Changing a nanobody against an Actinomyces iron chaperone

Target, the Actinomyces iron chaperone or a domain of it: MTTPIDDYLAGLGEADREALEQLRSTILVVIPGATERLAYNLPAFRVAGKVLARFAAYKDHLSYFPHSGTVLAGIEPGLLEGLDHASKGTLRFGVDTPLAPELVEALIRAKAREVGLDLAPSTS

Starting nanobody, numbered sequentially along the chain: QVQLVETGGGLVQPGGSLRLSCTASGFIVKFLKMTWYRQAPGKQRELVAVISGGDGSTNYTDSVRGRFTISRDNTKNMVYLQMNSLKPEDTAVYYCNVGLQSSWGQGTQVTVSS

All structures and effects here are computed, so a prediction rather than an assay decides each outcome.

The first step, Q101->R in CDR3, is predicted to weaken binding. The nanobody's Q101 hydrogen-bonds through its backbone to T123, in the target's C-terminal tail. Arginine has the same backbone, yet the variant cannot be placed with confidence, so its longer, charged side chain may be a poor fit. The starting design remains the template, the best design so far, on which each change is made.

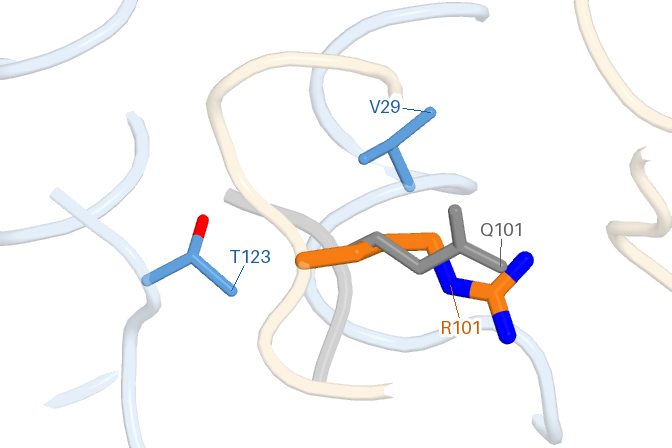
Q101->R near target V29 and T123, with the old side chain gray, the new one orange and target residues blue. In every panel, a dashed line is a polar contact in that particular model; the text goes by what most predictions agree on, which may be fewer bonds.

V98->L, also in CDR3, is computed to be strongly unfavorable. Valine rests against V29 on a target helix, whereas the leucine variant has no reliable pose. Both are hydrophobic, which suggests that shape matters here and that leucine reaches too far.

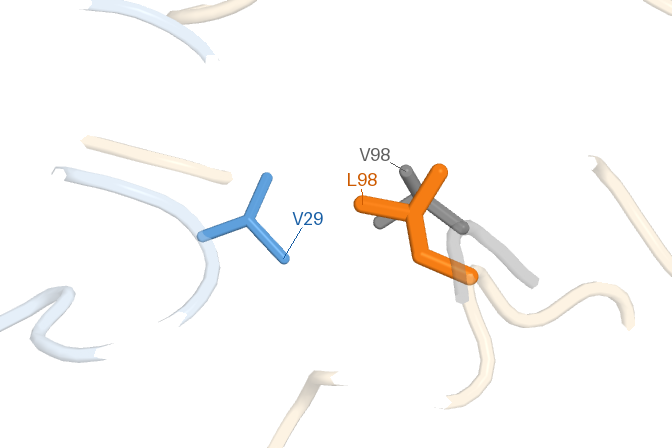
V98->L beside target V29.

Next door, G99->T is expected to help. Glycine makes no consistent contact, while threonine just grazes the target's V29 and S124. Such light contact hardly explains the gain, though a branched residue might steady the loop. T99 joins the template.

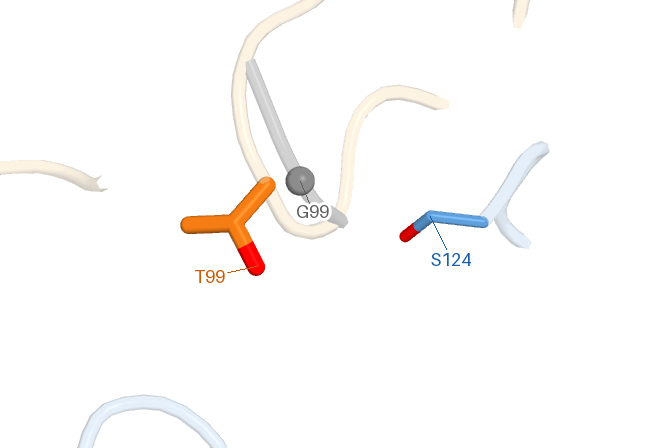
G99->T beside target S124.

In CDR1, I28->F is predicted to strengthen binding. Isoleucine lies against the target's E21 and hydrogen-bonds through its backbone to S25. Phenylalanine keeps the bond but gives up the packing, so the contacts do not account for the improvement. F28 is carried forward.

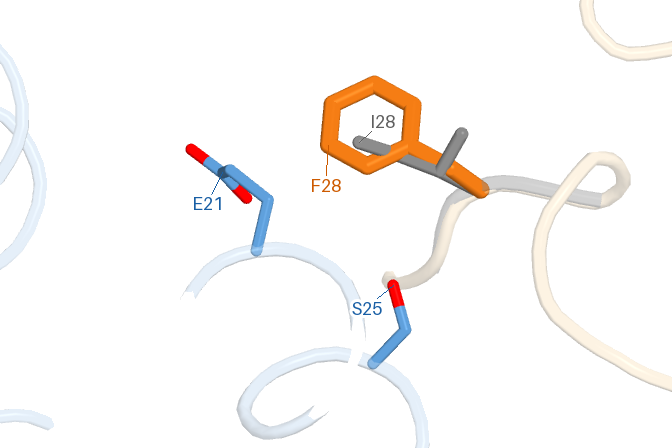
I28->F with target E21 and S25.

The step Q101->Y is expected to hurt badly. Glutamine's backbone bonding to target T123 gives way to an uncertain pose. As with arginine, a bulkier side chain may keep this stretch of CDR3 from settling against the tail.

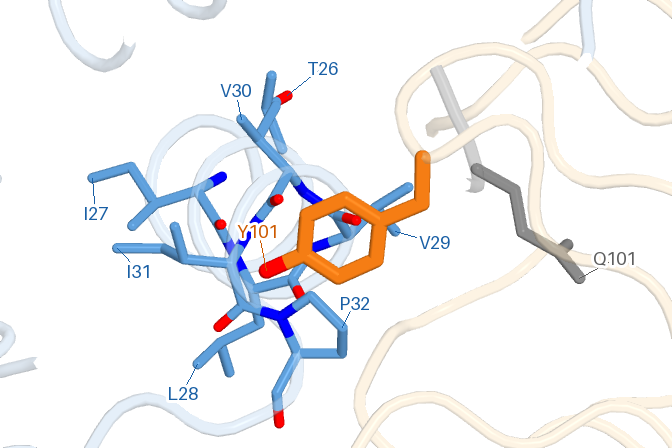
Q101->Y laid onto the earlier pose, with target residues T26 through P32.

With L32->V in CDR1, binding is predicted to weaken sharply. Leucine covers the target's S25, T26 and V29, on one face of the helix. The valine variant yields no dependable arrangement, perhaps because the shorter side chain cannot span that patch.

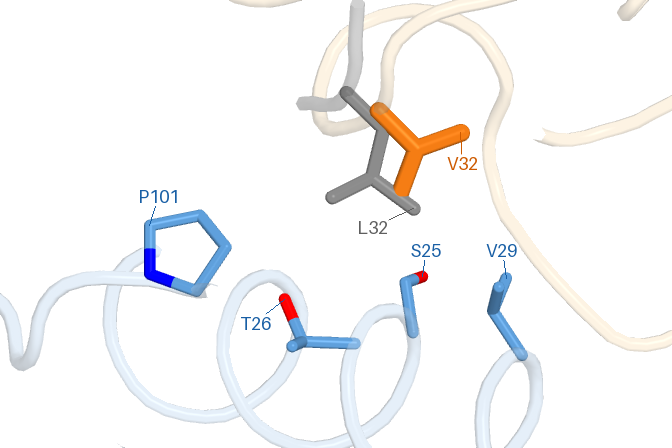
L32->V with target S25, T26, V29 and P101.

F27->L, in the same loop, is computed to be highly unfavorable. The phenylalanine ring sits on target S25 and V29, and without it the placement is unclear. Hydrophobicity alone seems insufficient where a broad, flat ring meets the helix.

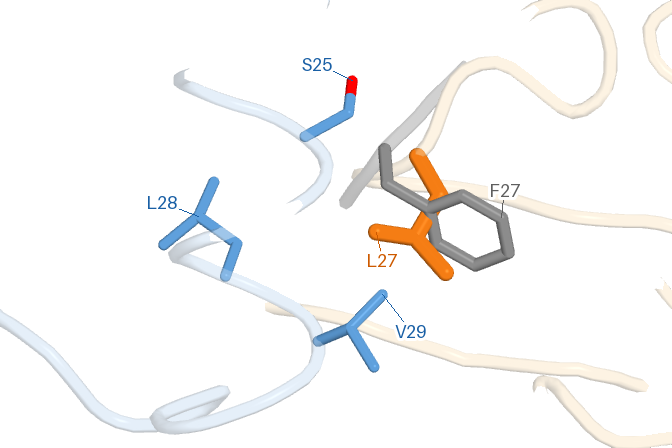
F27->L with target S25, L28 and V29.

At the end of CDR3, S103->Y is expected to hurt considerably. Serine only brushes target T123, while tyrosine packs against A120. However, the nanobody's N97 loses its hydrogen bond to T123, and Q101 loses its backbone pairing with the same residue. The new contact apparently costs more than it brings.

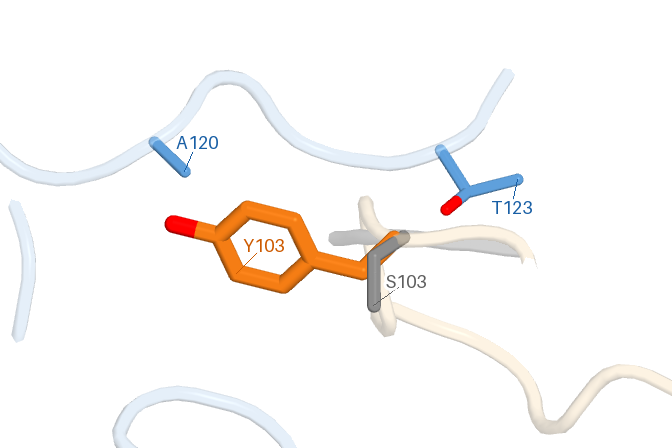
S103->Y with target A120 and T123.

A large weakening of binding is predicted for F27->T. Threonine is small and partly polar, and probably cannot cover target S25 and V29 as the ring does. The variant's pose is unresolved, and F27 stays.

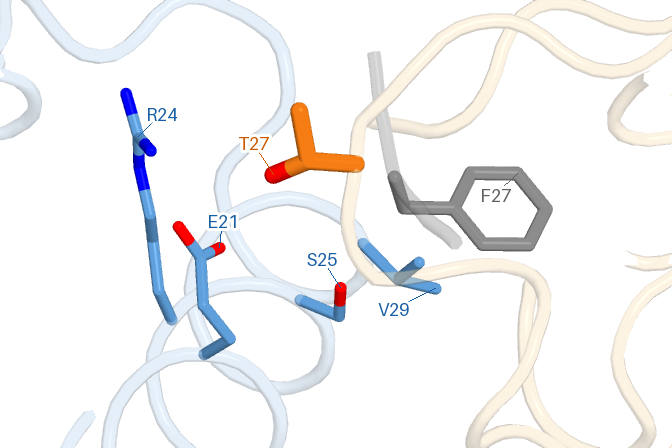
F27->T laid onto the earlier pose, with target E21, R24, S25 and V29.

S103->N is computed to be unfavorable. Serine's faint touch on target T123 disappears, asparagine finds no lasting partner, and the neighboring S102 comes off target A120. Both replacements at 103 disturb other contacts, which suggests that a small residue suits the local geometry.

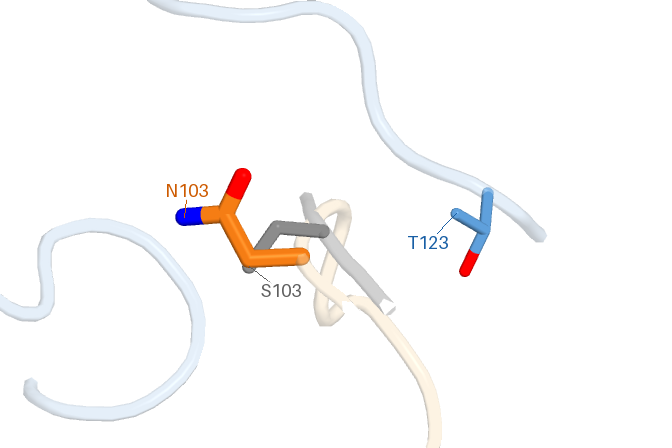
S103->N beside target T123.

In CDR1, G26->Q is predicted to weaken binding greatly. Glycine makes only glancing contact with target L28, and the glutamine variant has no trustworthy pose. There may be little room for a side chain, or the loop may need a backbone shape that glycine allows.

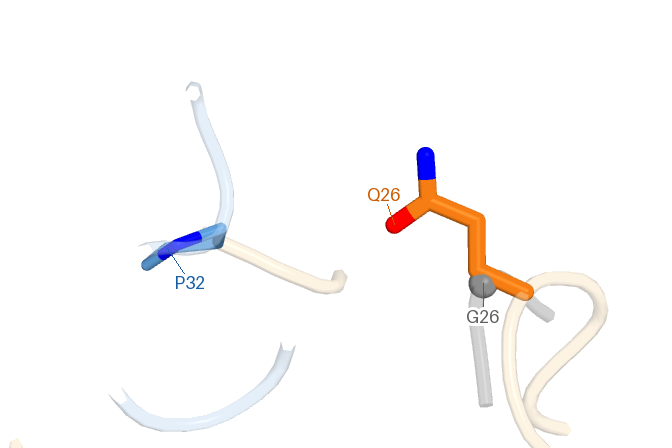
G26->Q laid onto the earlier pose, near target P32.

N97->K, at the base of CDR3, is expected to leave binding about the same. Lysine hydrogen-bonds to target T123, as asparagine does, and also packs against it. A flexible polar side chain evidently can fill the role, but with no clear gain the template keeps N97.

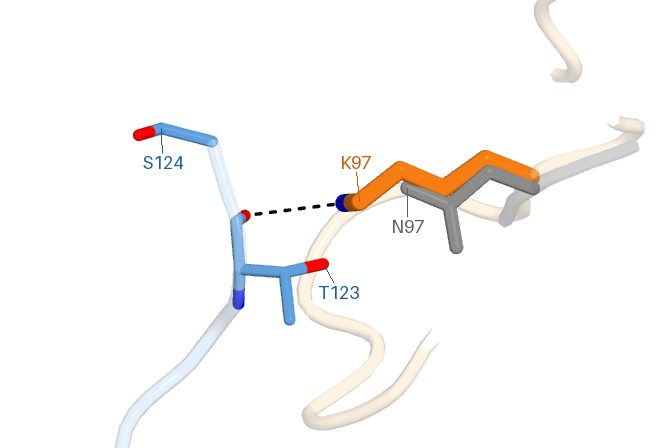
N97->K with target T123 and S124.

V98->L, now tried on the template carrying F28 and T99, is again computed to be strongly unfavorable. Valine's contact with target V29 is once more traded for a doubtful pose, so those changes do not appear to make room for leucine.

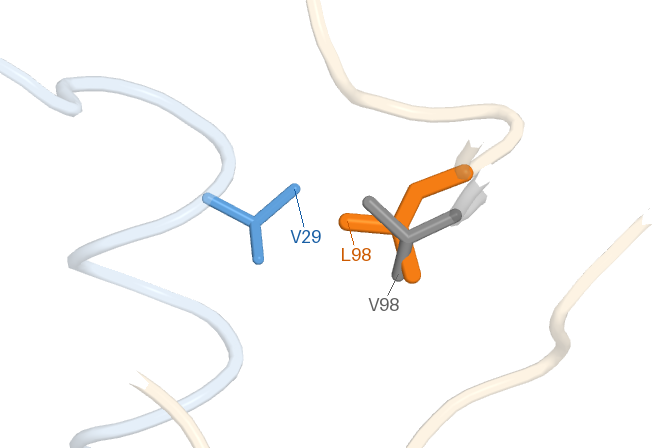
V98->L beside target V29.

The change N97->Y is expected to hurt severely. Asparagine hydrogen-bonds to target T123, but the tyrosine variant cannot be reliably positioned. Since lysine is tolerated, the difficulty is more likely the rigid, wide ring than length alone.

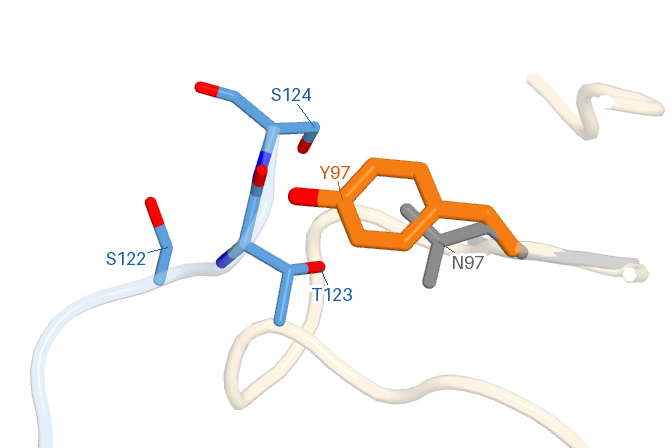
N97->Y laid onto the earlier pose, with target S122, T123 and S124.

For Q101->G, the prediction is stronger binding. Glycine preserves glutamine's backbone bonding to target T123 and adds a backbone hydrogen bond to S122. Together with the arginine and tyrosine results, this suggests that the main chain does the work here and that removing the side chain eases its approach. The template takes G101.

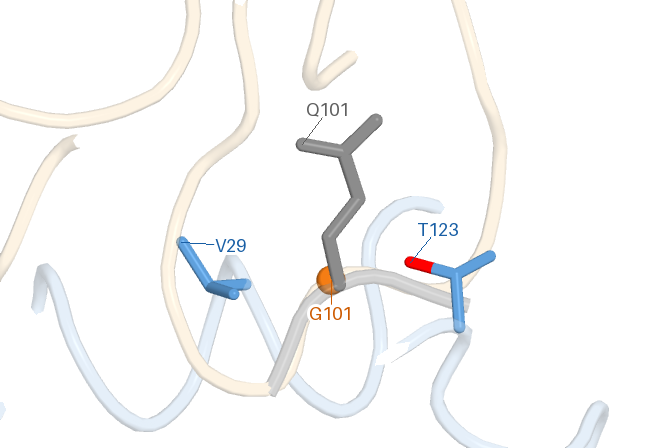
Q101->G with target V29 and T123.

The adjacent CDR3 change S102->L is computed to be favorable. Serine packs on target A120 alone, while leucine also reaches P32, just beyond the helix. Proline and alanine offer nonpolar surfaces, and leucine plausibly gains by bridging them. L102 is kept.

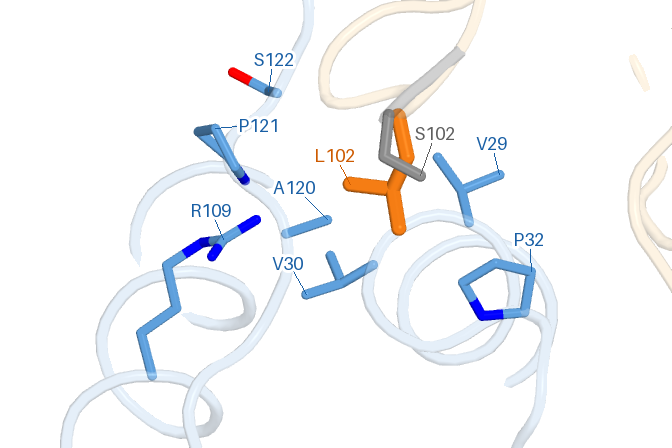
S102->L among target V29, V30, P32, R109 and A120 through S122.

Back in CDR1, F27->G is predicted to weaken binding drastically. Glycine has no side chain to lay on target S25 and V29, and the pose becomes uncertain. With leucine and threonine also faring poorly, the ring looks like an anchor.

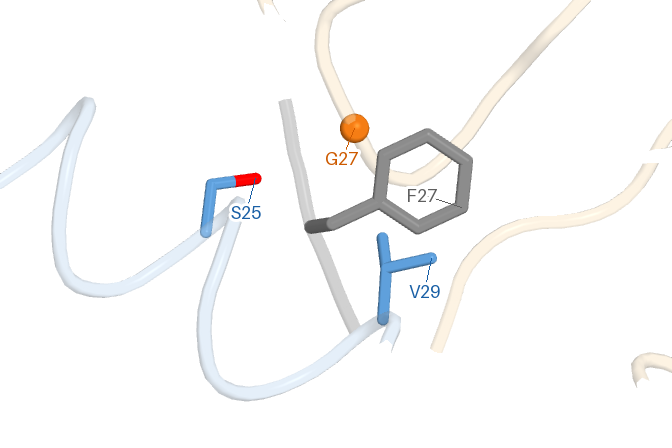
F27->G with target S25 and V29.

L102->D is expected to do substantial harm. Leucine's packing on target P32 and A120 is replaced by fleeting contact with P121 and T123. The nanobody also loses the N97 hydrogen bond, the G101 backbone pairing and the W104 packing, all with T123. A carboxylate probably suits this nonpolar patch poorly, and the tail appears to loosen as a result.

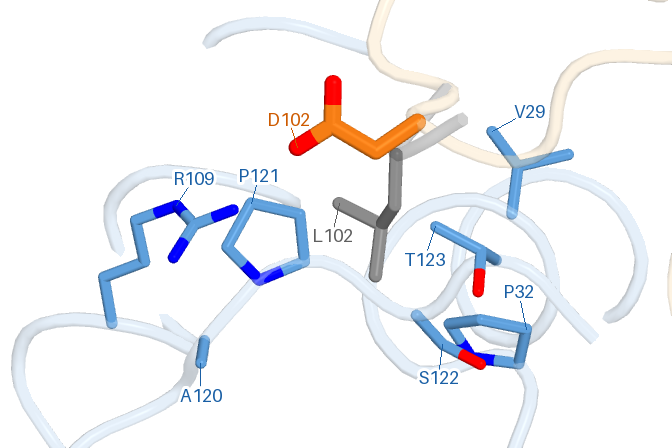
L102->D among target V29, P32, R109 and A120 through T123.

The best design overall carries I28->F/G99->T/Q101->G/S102->L. It is predicted to bind much more strongly than the starting nanobody, with a confidently modelled interface, although the G101 bond to target S122 is not seen in this final structure.

Final nanobody: QVQLVETGGGLVQPGGSLRLSCTASGFFVKFLKMTWYRQAPGKQRELVAVISGGDGSTNYTDSVRGRFTISRDNTKNMVYLQMNSLKPEDTAVYYCNVTLGLSWGQGTQVTVSS

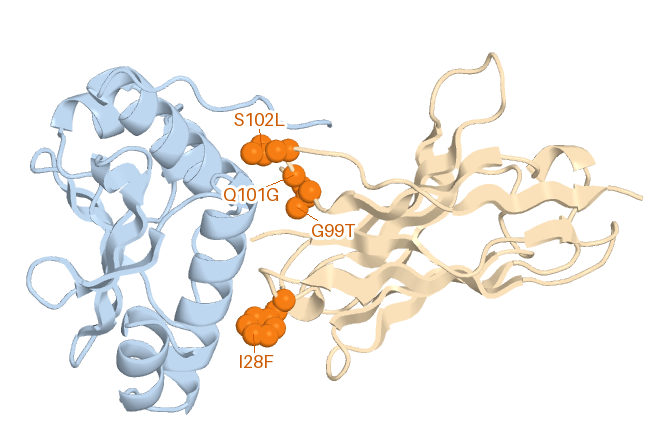
The whole final complex, with the target pale blue, the nanobody pale orange and the changed side chains as orange spheres.

On the target's helix, the predictions favor closely fitted hydrophobic side chains around V29: the nanobody's aromatic F27, its L32 and the compact V98. They also favor phenylalanine at 28 and threonine at 99, for reasons the contacts leave open. Other nanobody contacts persist but are untested: K30 forms a salt bridge with target E18, F31 lies on E18, E21 and Q22, L100 on V30, P101 and E105, and framework V2 on V29 and P32.

Along the target's tail, the predictions favor holding T123 with the backbone of a glycine at nanobody position 101 and with asparagine or lysine at 97, while framework W104 packs alongside. Position 102 does best with a nonpolar side chain that spans target P32 and A120. They argue against shrinking the nanobody's F27 or L32, enlarging G26, V98 or S103, placing tyrosine at 97 or a bulky residue at 101, and putting a negative charge at 102.